# Substitutions in an antibody Fv against a Flavicella FKBP-type isomerase

The target, an FKBP-type peptidyl-prolyl cis-trans isomerase from Flavicella (possibly one domain of it): MRVSIFFLCFVFLYSCKDLEPRKPVNLPKKSELQQSIELNKQLFGYEQELIEQYIKLDTLYSYTNSHKGFWYSYIHKKEKGVTPVKGNTVTFEQEILALDGTVLYDKDRIGQRKYVVDKEHITKGLKEGIKLMKVGEEMKFIFSSFVAFRMNGDNEGIIRENEPVICKLKLIEINNN

The starting Fv, numbered sequentially along each chain: VH: EVKLLESGPGLVAPSESLSITCTISGFSFDLAIISWIRQPPGKGLEWLGVILPFNLKFFNSLFKSRLSITRDNSKSQVFLEMDSLQTDDTAMYYCAKTTIQGTLDYWGQGTSVTVSS VL: EIVMTQSPKFMSTSIGDRVNITCKATQNIKRYLTWYQQKPGQSPQALIFLASSRHTGVPARFTGSGSGTDFTLTINNVKSEDLADYFCLQSYDYPYTFGSGTKLEIK

Predicted complex (target, then binder):
């Protein structure tokens, strides 16, 4: 004589708001290091495409690739003059814009800057870009984030992480000492 | 001058899909960043999502499973699609030009969407 | 995801008064905060971006202050046309999030 005890029904209550689509089958996760390397490659490629598209659309200027992480064009070019060398003190004005044309820092906010070439800390882009300039020239630079404010942005939080910038520079003076 | 104009269906039945078009002029569209925002009647603003150049997209997590945002650069248009509408999806829907720093500096006039039987 | 706590929810004031509206973020958002004004029947308009910069055409009586987690919109010398809803928006990280809003009424 068999006696079967029948058990236990679980009642599950679902609301329509709690229903989720079926998730895909999970693949093995890559290491955190490999995921970080892949993300950095994607971010670098995306920044390059933005800069290239900006240059294409900015038909008023003819840009030269420096191959040092920035591009430049002349707003006002001088045919003759000397460029800064190590140890020179330069005086310059600048304006910094986002790629969408938003003014992040105007020249009144920055004021005139003095910089001793290769003797003081400055962004890599400005360090190399200033060396191209003659007194009285105005230049338009496009700096990749890697030669500008990099992955942390600026100290005031106006320039974002990994943001390329447009920099309009005017070289006012070169002093030898 | 920068202009944005939303165009949508007005009335949608529950469980159906919403499709809204944002038509844009007065700035370079290829580098444009466009956000979608909604406002239920008498309530605050809800950020829905954004589309960046080269089809990079981000969504509000509450809506991510039922939102799609796409762009057509040749037409200067951005499209919002939302599936499985409910009556609480009734709202004014806006598109806005977004600066790189994330300011919604130019808004469309909005299009009213009512979800009702 | 970053929560923006906006206060007050409602405010009634008189012409000529000074009004303060606050937003607090659940984390450091640097200066990536924008204040919007929405007049009755209109789309929102940007007032103050990057915490303290006035948008084009905004009167000087509107000022923004703060950084990090605590932000204030100040309206000096309130005028009848300032009757509106006011919202903050953080744009430090996705998803962007609005404050709940402040309805400003003029007595």
């Amino acid at each position: 004589m068999r006696v079967s005890i029948f058990f236990l029904c679980f009642v599950f209550l679902y609301s329509c708001k709690d229903l989720e689509p079926r998730k895909p089958v999970n693949l093995p996760k890559k290491s955190e290091l490999q995921q970080s390397i892949e993300l950095n490659k994607q971010l670098f490629g995306y920044e390059q495409e933005l800069i290239e598209q900006y240059i294409k659309l900015d038909t008023l200027y003819s840009y030269t690739n420096s191959h040092k992480g920035f591009w430049y064009s002349y707003i006002h070019k001088k045919e003759k003059g000397v460029t800064p060398v190590k140890g020179n003190t330069v005086t310059f004005e600048q304006e910094i814009l986002a790629l969408d044309g938003t003014v992040l820092y105007d020249k009144d906010r920055i004021g005139q800057r003095k910089y001793v070439v290769d003797k003081e800390h400055i962004t890599k882009g400005l360090k190399e870009g200033i060396k191209l300039m003659k007194v009285g020239e105005e230049m338009k630079f496009i700096f990749s984030s890697f030669v500008a404010f990099r992955m942390n942005g600026d100290n005031e939080g106006i320039i974002r992480e990994n943001e390329p910038v447009i920099c309009k520079l005017k070289l006012i003076e070169i002093n030898n000492n | 001058e920068v202009k944005l104009l939303e165009s949508g269906p007005g009335l949608v039945a529950p469980s159906e899909s919403l499709s809204i078009t944002c038509t844009i002029s007065g700035f370079s569209f290829d580098l444009a960043i466009i956000s979608w925002i909604r406002q239920p009647p008498g309530k605050g603003l809800e950020w829905l999502g954004v589309i960046l150049p080269f089809n990079l997209k981000f969504f509000n997590s509450l809506f991510k499973s039922r939102l799609s945002i796409t762009r057509d650069n040749s037409k200067s248009q951005v499209f919002l699609e939302m599936d499985s509408l409910q009556t609480d999806d009734t709202a004014m829907y806006y598109c806005a030009k977004t600066t790189i720093q994330g300011t919604l500096d130019y808004w469309g006039q909005g299009t009213s969407v009512t979800v009702s039987s | 995801e970053i929560v923006m706590t906006q206060s007050p929810k409602f405010m009634s004031t008189s012409i000529g008064d000074r009004v303060n509206i606050t937003c607090k973020a659940t984390q450091n958002i640097k200066r990536y905060l924008t204040w919007y004004q929405q007049k009755p029947g209109q789309s929102p308009q940007a007032l103050i971006f990057l915490a303290s910069s006035r948008h084009t055409g905004v009167p000087a009586r509107f000022t923004g202050s703060g950084s990090g987690t605590d932000f204030t919109l100040t309206i000096n010398n309130v005028k009848s046309e300032d009757l509106a809803d006011y919202f903050c928006l953080q744009s430090y990280d996705y998803p962007y999030t609005f404050g709940s809003g402040t309805k400003l009424e003029i007595k």

All structures and binding changes here came from computational prediction, and none was measured.

## 1. Light Y92S

With light Y92S applied, predicted binding was greatly enhanced. Tyr92, in CDR-L3, had hydrogen-bonded to target Arg160 through its backbone, and serine kept that bond. The pose shifted, bringing heavy Ile100 against target Ala98 and giving light Tyr32 a hydrogen bond to the backbone of target Ile158. Losing the bulky ring may have let the neighboring loops settle closer. This mutant became the parent.

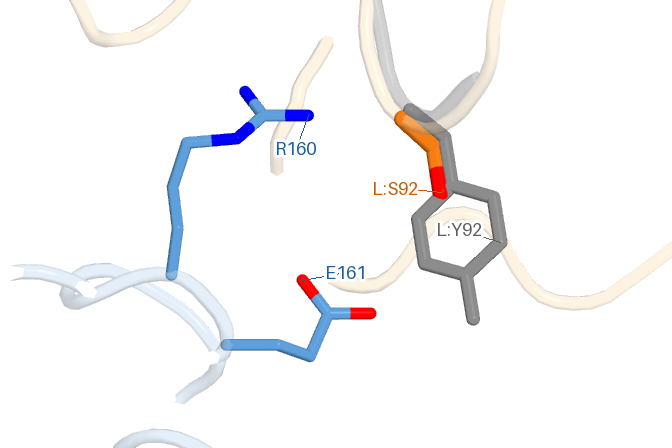
Light Y92S near target Arg160 and Glu161, with the old side chain gray, the new one orange and target residues blue. The close-ups each come from a single predicted structure, whose polar contacts are dashed; the text counts only contacts that most of the models share.

## 2. Light P95L

The light P95L mutant was predicted to perform far worse than the parent. Neither residue at this CDR-L3 position touched the target consistently, and heavy Leu52 and Pro53 actually gained packing against target Tyr46, so the contacts did not explain the loss. Proline often sets the shape of CDR-L3, which could have been its role here. The parent kept it.

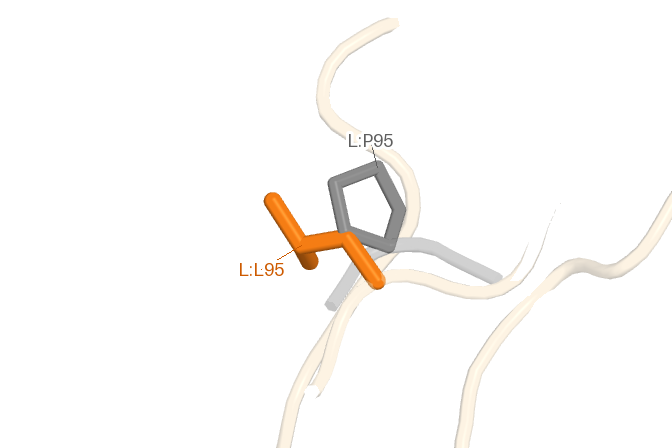
Light P95L, with the old binder laid onto the new pose and no target residue near enough to draw.

## 3. Heavy D30E + F54T

Carrying heavy D30E + F54T, the binder was expected to attach much less firmly. In the parent, Asp30 in CDR-H1 hydrogen-bonded to target Gln53, while Phe54 in CDR-H2 lay against the target's helical Tyr46, Glu49, Leu50 and Gln53. The mutant could not be placed reliably. Threonine probably covered too little of that surface, and the longer glutamate may have overshot its partner, but the effects were not separable. Both were dropped.

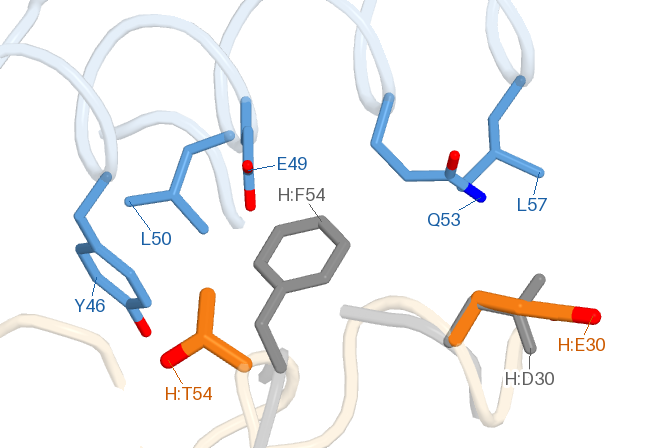
Heavy D30E + F54T laid onto the parent's pose, near target Tyr46, Glu49, Leu50 and Gln53.

## 4. Light Y32K + S91G

Light Y32K + S91G sharply weakened predicted binding. Tyr32, in CDR-L1, had rested against the target loop from Gly157 to Arg160 and hydrogen-bonded along its backbone. Ser91, in CDR-L3, had bonded to target Arg160 through its own backbone. No dependable pose emerged. Lysine would replace a flat ring with a positive charge beside an arginine, and glycine could loosen CDR-L3. Either might have hurt, and neither was kept.

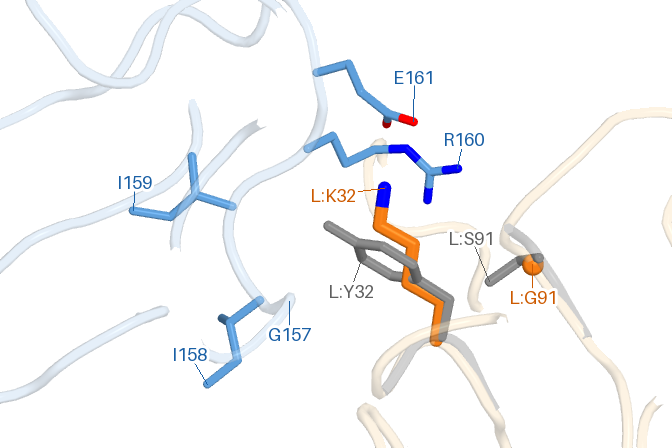
Light Y32K + S91G laid onto the parent's pose, beside the target loop from Gly157 to Glu161.

## 5. Heavy I100L

The predicted outcome of heavy I100L was a large loss of binding. Ile100, in CDR-H3, had nestled against target Ala98, Leu99, Asp100 and Glu163, with a backbone hydrogen bond to Asp100. Leucine retained everything except the Glu163 contact. Since the two side chains are isomers, shape probably mattered: isoleucine branches nearer the backbone and may have fitted or steadied the loop better. Ile100 stayed.

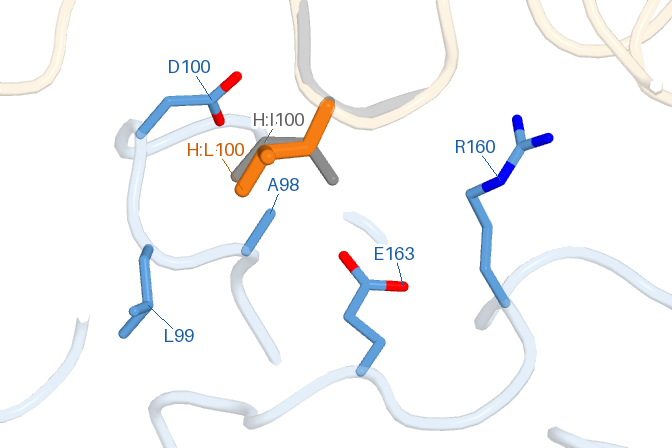
Heavy I100L among target Ala98, Leu99, Asp100, Arg160 and Glu163.

## 6. Heavy Q101R

With heavy Q101R applied, modelled binding was greatly reduced. Gln101, in CDR-H3, had touched target Leu104 and Arg160, hydrogen-bonding to Glu163 and, through its backbone, to Arg160. Arginine might in principle pair with Glu163, but the mutant's placement was uncertain. Its length and its charge so near target Arg160 plausibly outweighed any attraction. The neutral glutamine was retained.

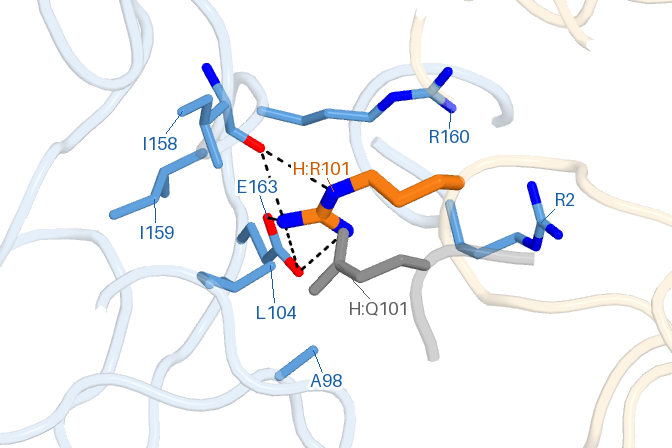
Heavy Q101R near target Leu104, Ile158, Arg160 and Glu163.

## 7. Heavy I100A + light S92L

The heavy I100A + light S92L mutant fared far worse than the parent in the prediction. Both positions kept their backbone hydrogen bonds, but alanine lost all of isoleucine's packing. Light Lys30 also left target Gly157, and light Tyr32 lost its hold on target Ile158, although heavy Asp30 gained packing against target Gln53. A cavity at heavy 100 and renewed bulk at light 92 could each have contributed. The pair was discarded.

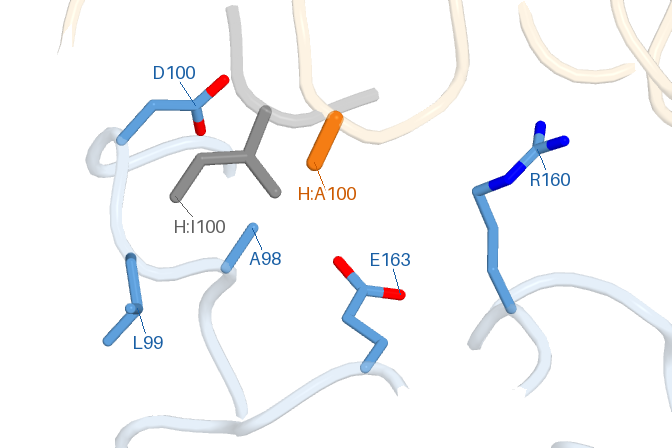
Heavy I100A near target Ala98, Leu99, Asp100 and Glu163.

## 8. Heavy S28H

Carrying heavy S28H, the binder was predicted to attach less firmly. Ser28, in CDR-H1, had only grazed target Leu57, whereas histidine packed against it. The added contact did not explain the decline, though it showed that touching more of the target need not help. Serine remained.

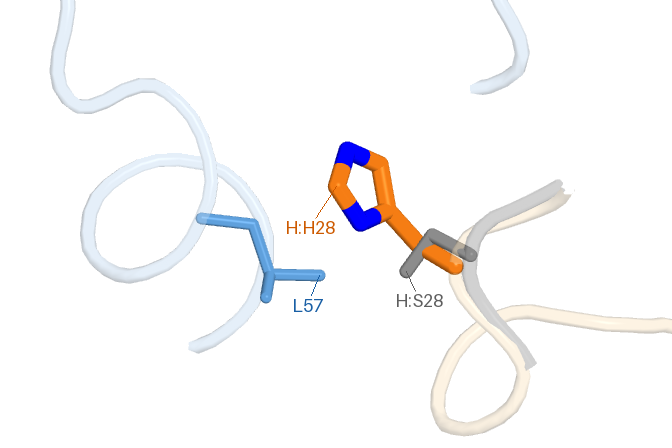
Heavy S28H beside target Leu57.

## 9. Light L50A + S92I

Light L50A + S92I severely weakened computed binding. Leu50, in CDR-L2, had brushed target Ile158, and Ser92 had made the backbone bond to target Arg160. The mutant had no trustworthy pose. Isoleucine may have crowded a position where serine had beaten tyrosine, or alanine may have removed useful hydrophobic support. The parent was unchanged.

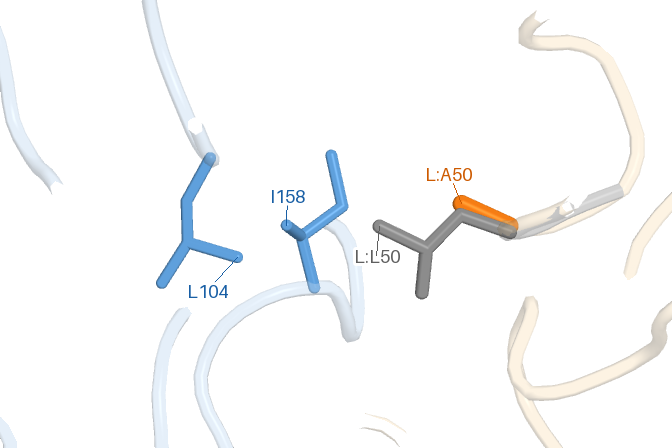
Light L50A laid onto the parent's pose, near target Leu104 and Ile158.

## 10. Heavy L31V + light K30S

The modelled outcome of heavy L31V + light K30S was a steep loss of binding. Heavy Leu31, in CDR-H1, had sat against target Gln53, Tyr54 and Leu57. Light Lys30, in CDR-L1, had touched target Gly157 and hydrogen-bonded to the backbone of Asn152. The mutant's position was left in doubt. Both replacements were shorter and may have failed to reach their partners. Neither went forward.

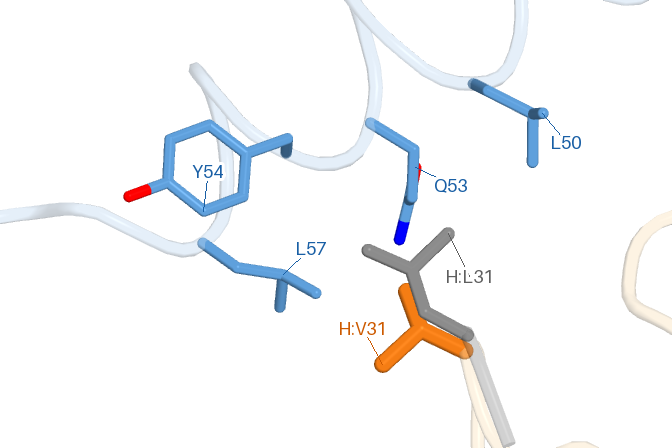
Heavy L31V laid onto the parent's pose, near target Leu50, Gln53, Tyr54 and Leu57.

## 11. Heavy L31T + L56I

With heavy L31T + L56I applied, expected binding fell sharply. The parent's Leu31 and its CDR-H2 Leu56 both met the target helix, the latter at Tyr46. Again, no reliable pose resulted. Threonine, like valine, is shorter than leucine and branched near the backbone, suggesting that heavy 31 needed more reach. Neither replacement was tested alone, however, and L56I could have contributed here. Both leucines stayed.

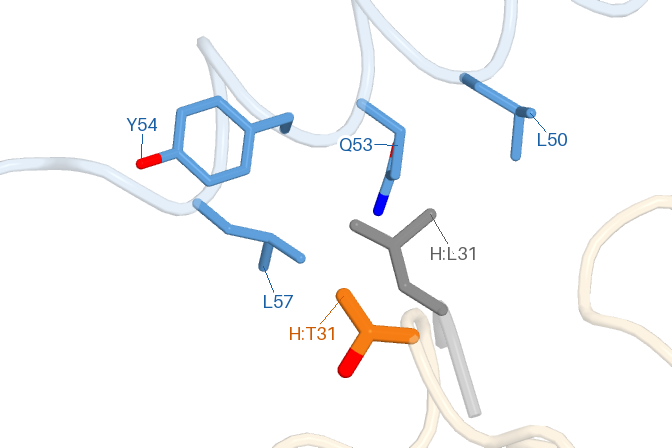
Heavy L31T laid onto the parent's pose, near target Leu50, Gln53, Tyr54 and Leu57.

## 12. Heavy I100L + light Y32H

The heavy I100L + light Y32H mutant was predicted to perform worse than the parent. Leu100 again missed target Glu163. His32 hydrogen-bonded to target Arg160 and the Gly157 backbone and still leaned on Arg160, but lacked tyrosine's contacts with Ile158 and Ile159. Heavy Leu52 picked up target Tyr46. The loss was milder than with I100L alone, so histidine appeared tolerable, perhaps even compensating, in that background. The pair was not kept.

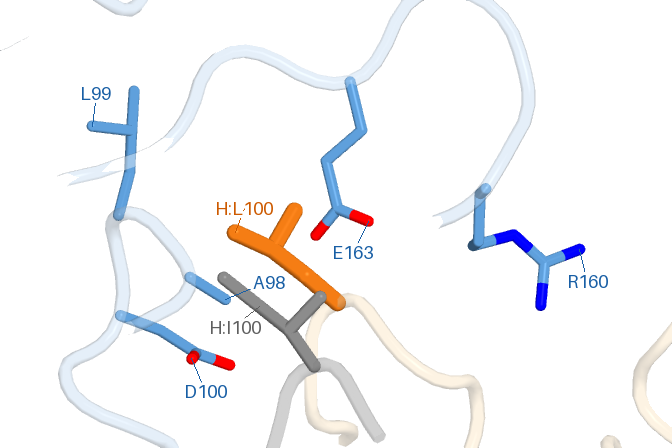
Heavy I100L near target Ala98, Leu99, Asp100, Arg160 and Glu163.

## 13. Light S53R + D93S

Carrying light S53R + D93S, the binder was expected to attach more firmly. Ser53, in CDR-L2, had made no lasting contact, whereas arginine reached the backbone of target Val103 and Leu104 and formed hydrogen bonds, despite the like charge of nearby target Arg109. In CDR-L3, Asp93 had skimmed target Arg160, and serine instead skimmed target Ser4. Heavy Gln101 also gained a bond to the backbone of target Ile158. Arginine's reach was a plausible cause, but D93S could have shared the credit. This mutant became the parent.

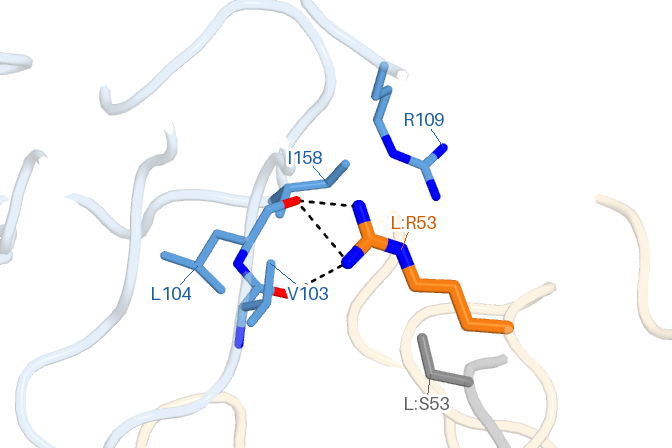
Light S53R near target Val103, Leu104, Arg109 and Ile158.

## 14. Heavy I100L + light P95L

Heavy I100L + light P95L greatly weakened predicted binding relative to the new parent. Leu100 kept its backbone bonds to target Asp100 and Arg160 but lost Ala98, while light 95 still had no consistent contact. The pose moved, and heavy Gln101 lost its bond to target Ile158. New packing of heavy Pro53 against target Tyr46 and light Arg53 against target Leu104 evidently did not compensate. Each substitution had also fared badly alone, and both were dropped.

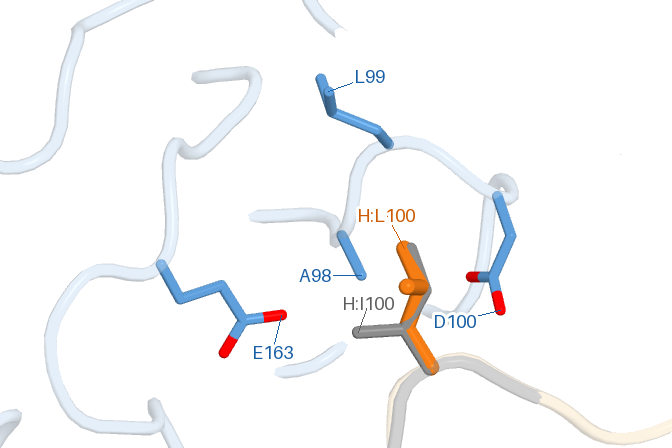
Heavy I100L, with the old binder laid onto the new pose, near target Ala98, Leu99, Asp100 and Glu163.

## What this target wants from a binder

The best design carried light S53R + Y92S + D93S, with a confidently modelled interface and far better predicted binding than the start: VH: EVKLLESGPGLVAPSESLSITCTISGFSFDLAIISWIRQPPGKGLEWLGVILPFNLKFFNSLFKSRLSITRDNSKSQVFLEMDSLQTDDTAMYYCAKTTIQGTLDYWGQGTSVTVSS VL: EIVMTQSPKFMSTSIGDRVNITCKATQNIKRYLTWYQQKPGQSPQALIFLASRRHTGVPARFTGSGSGTDFTLTINNVKSEDLADYFCLQSSSYPYTFGSGTKLEIK

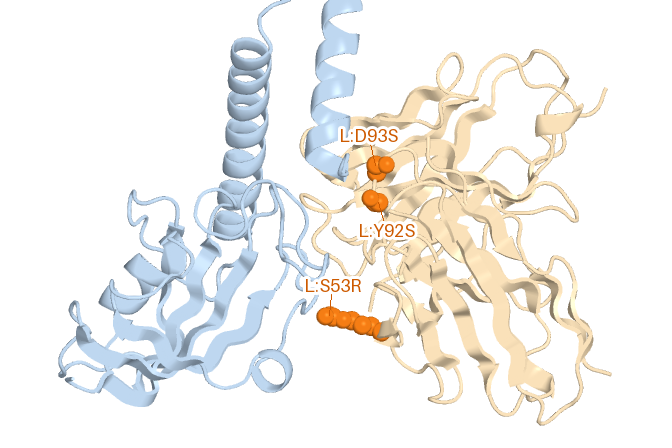
The final complex, with the target pale blue, the binder pale orange and side chains differing from the start as orange spheres.

Along the target helix from Tyr46 to Leu57, the predictions favored the original heavy chain residues: hydrophobic Leu31, Pro53, Phe54 and Leu56, with Asp30 as a hydrogen-bond partner for target Gln53. Replacements there were only tried in pairs, so individual preferences remained inferences.

Against the target loops around Asp100 and Arg160, they favored isoleucine at heavy 100, neutral glutamine at heavy 101, a hydrogen-bonding ring at light 32 and a small serine at light 92, with light 91 and 92 offering their backbones to Arg160. At light 53, a long hydrogen-bond donor was favored, at least alongside light Ser93.

The predictions argued against shortening the helix-facing side chains, adding positive charge beside target Arg160, restoring bulk at light 92, putting histidine at heavy 28, or swapping heavy Ile100 or light Pro95 for leucine.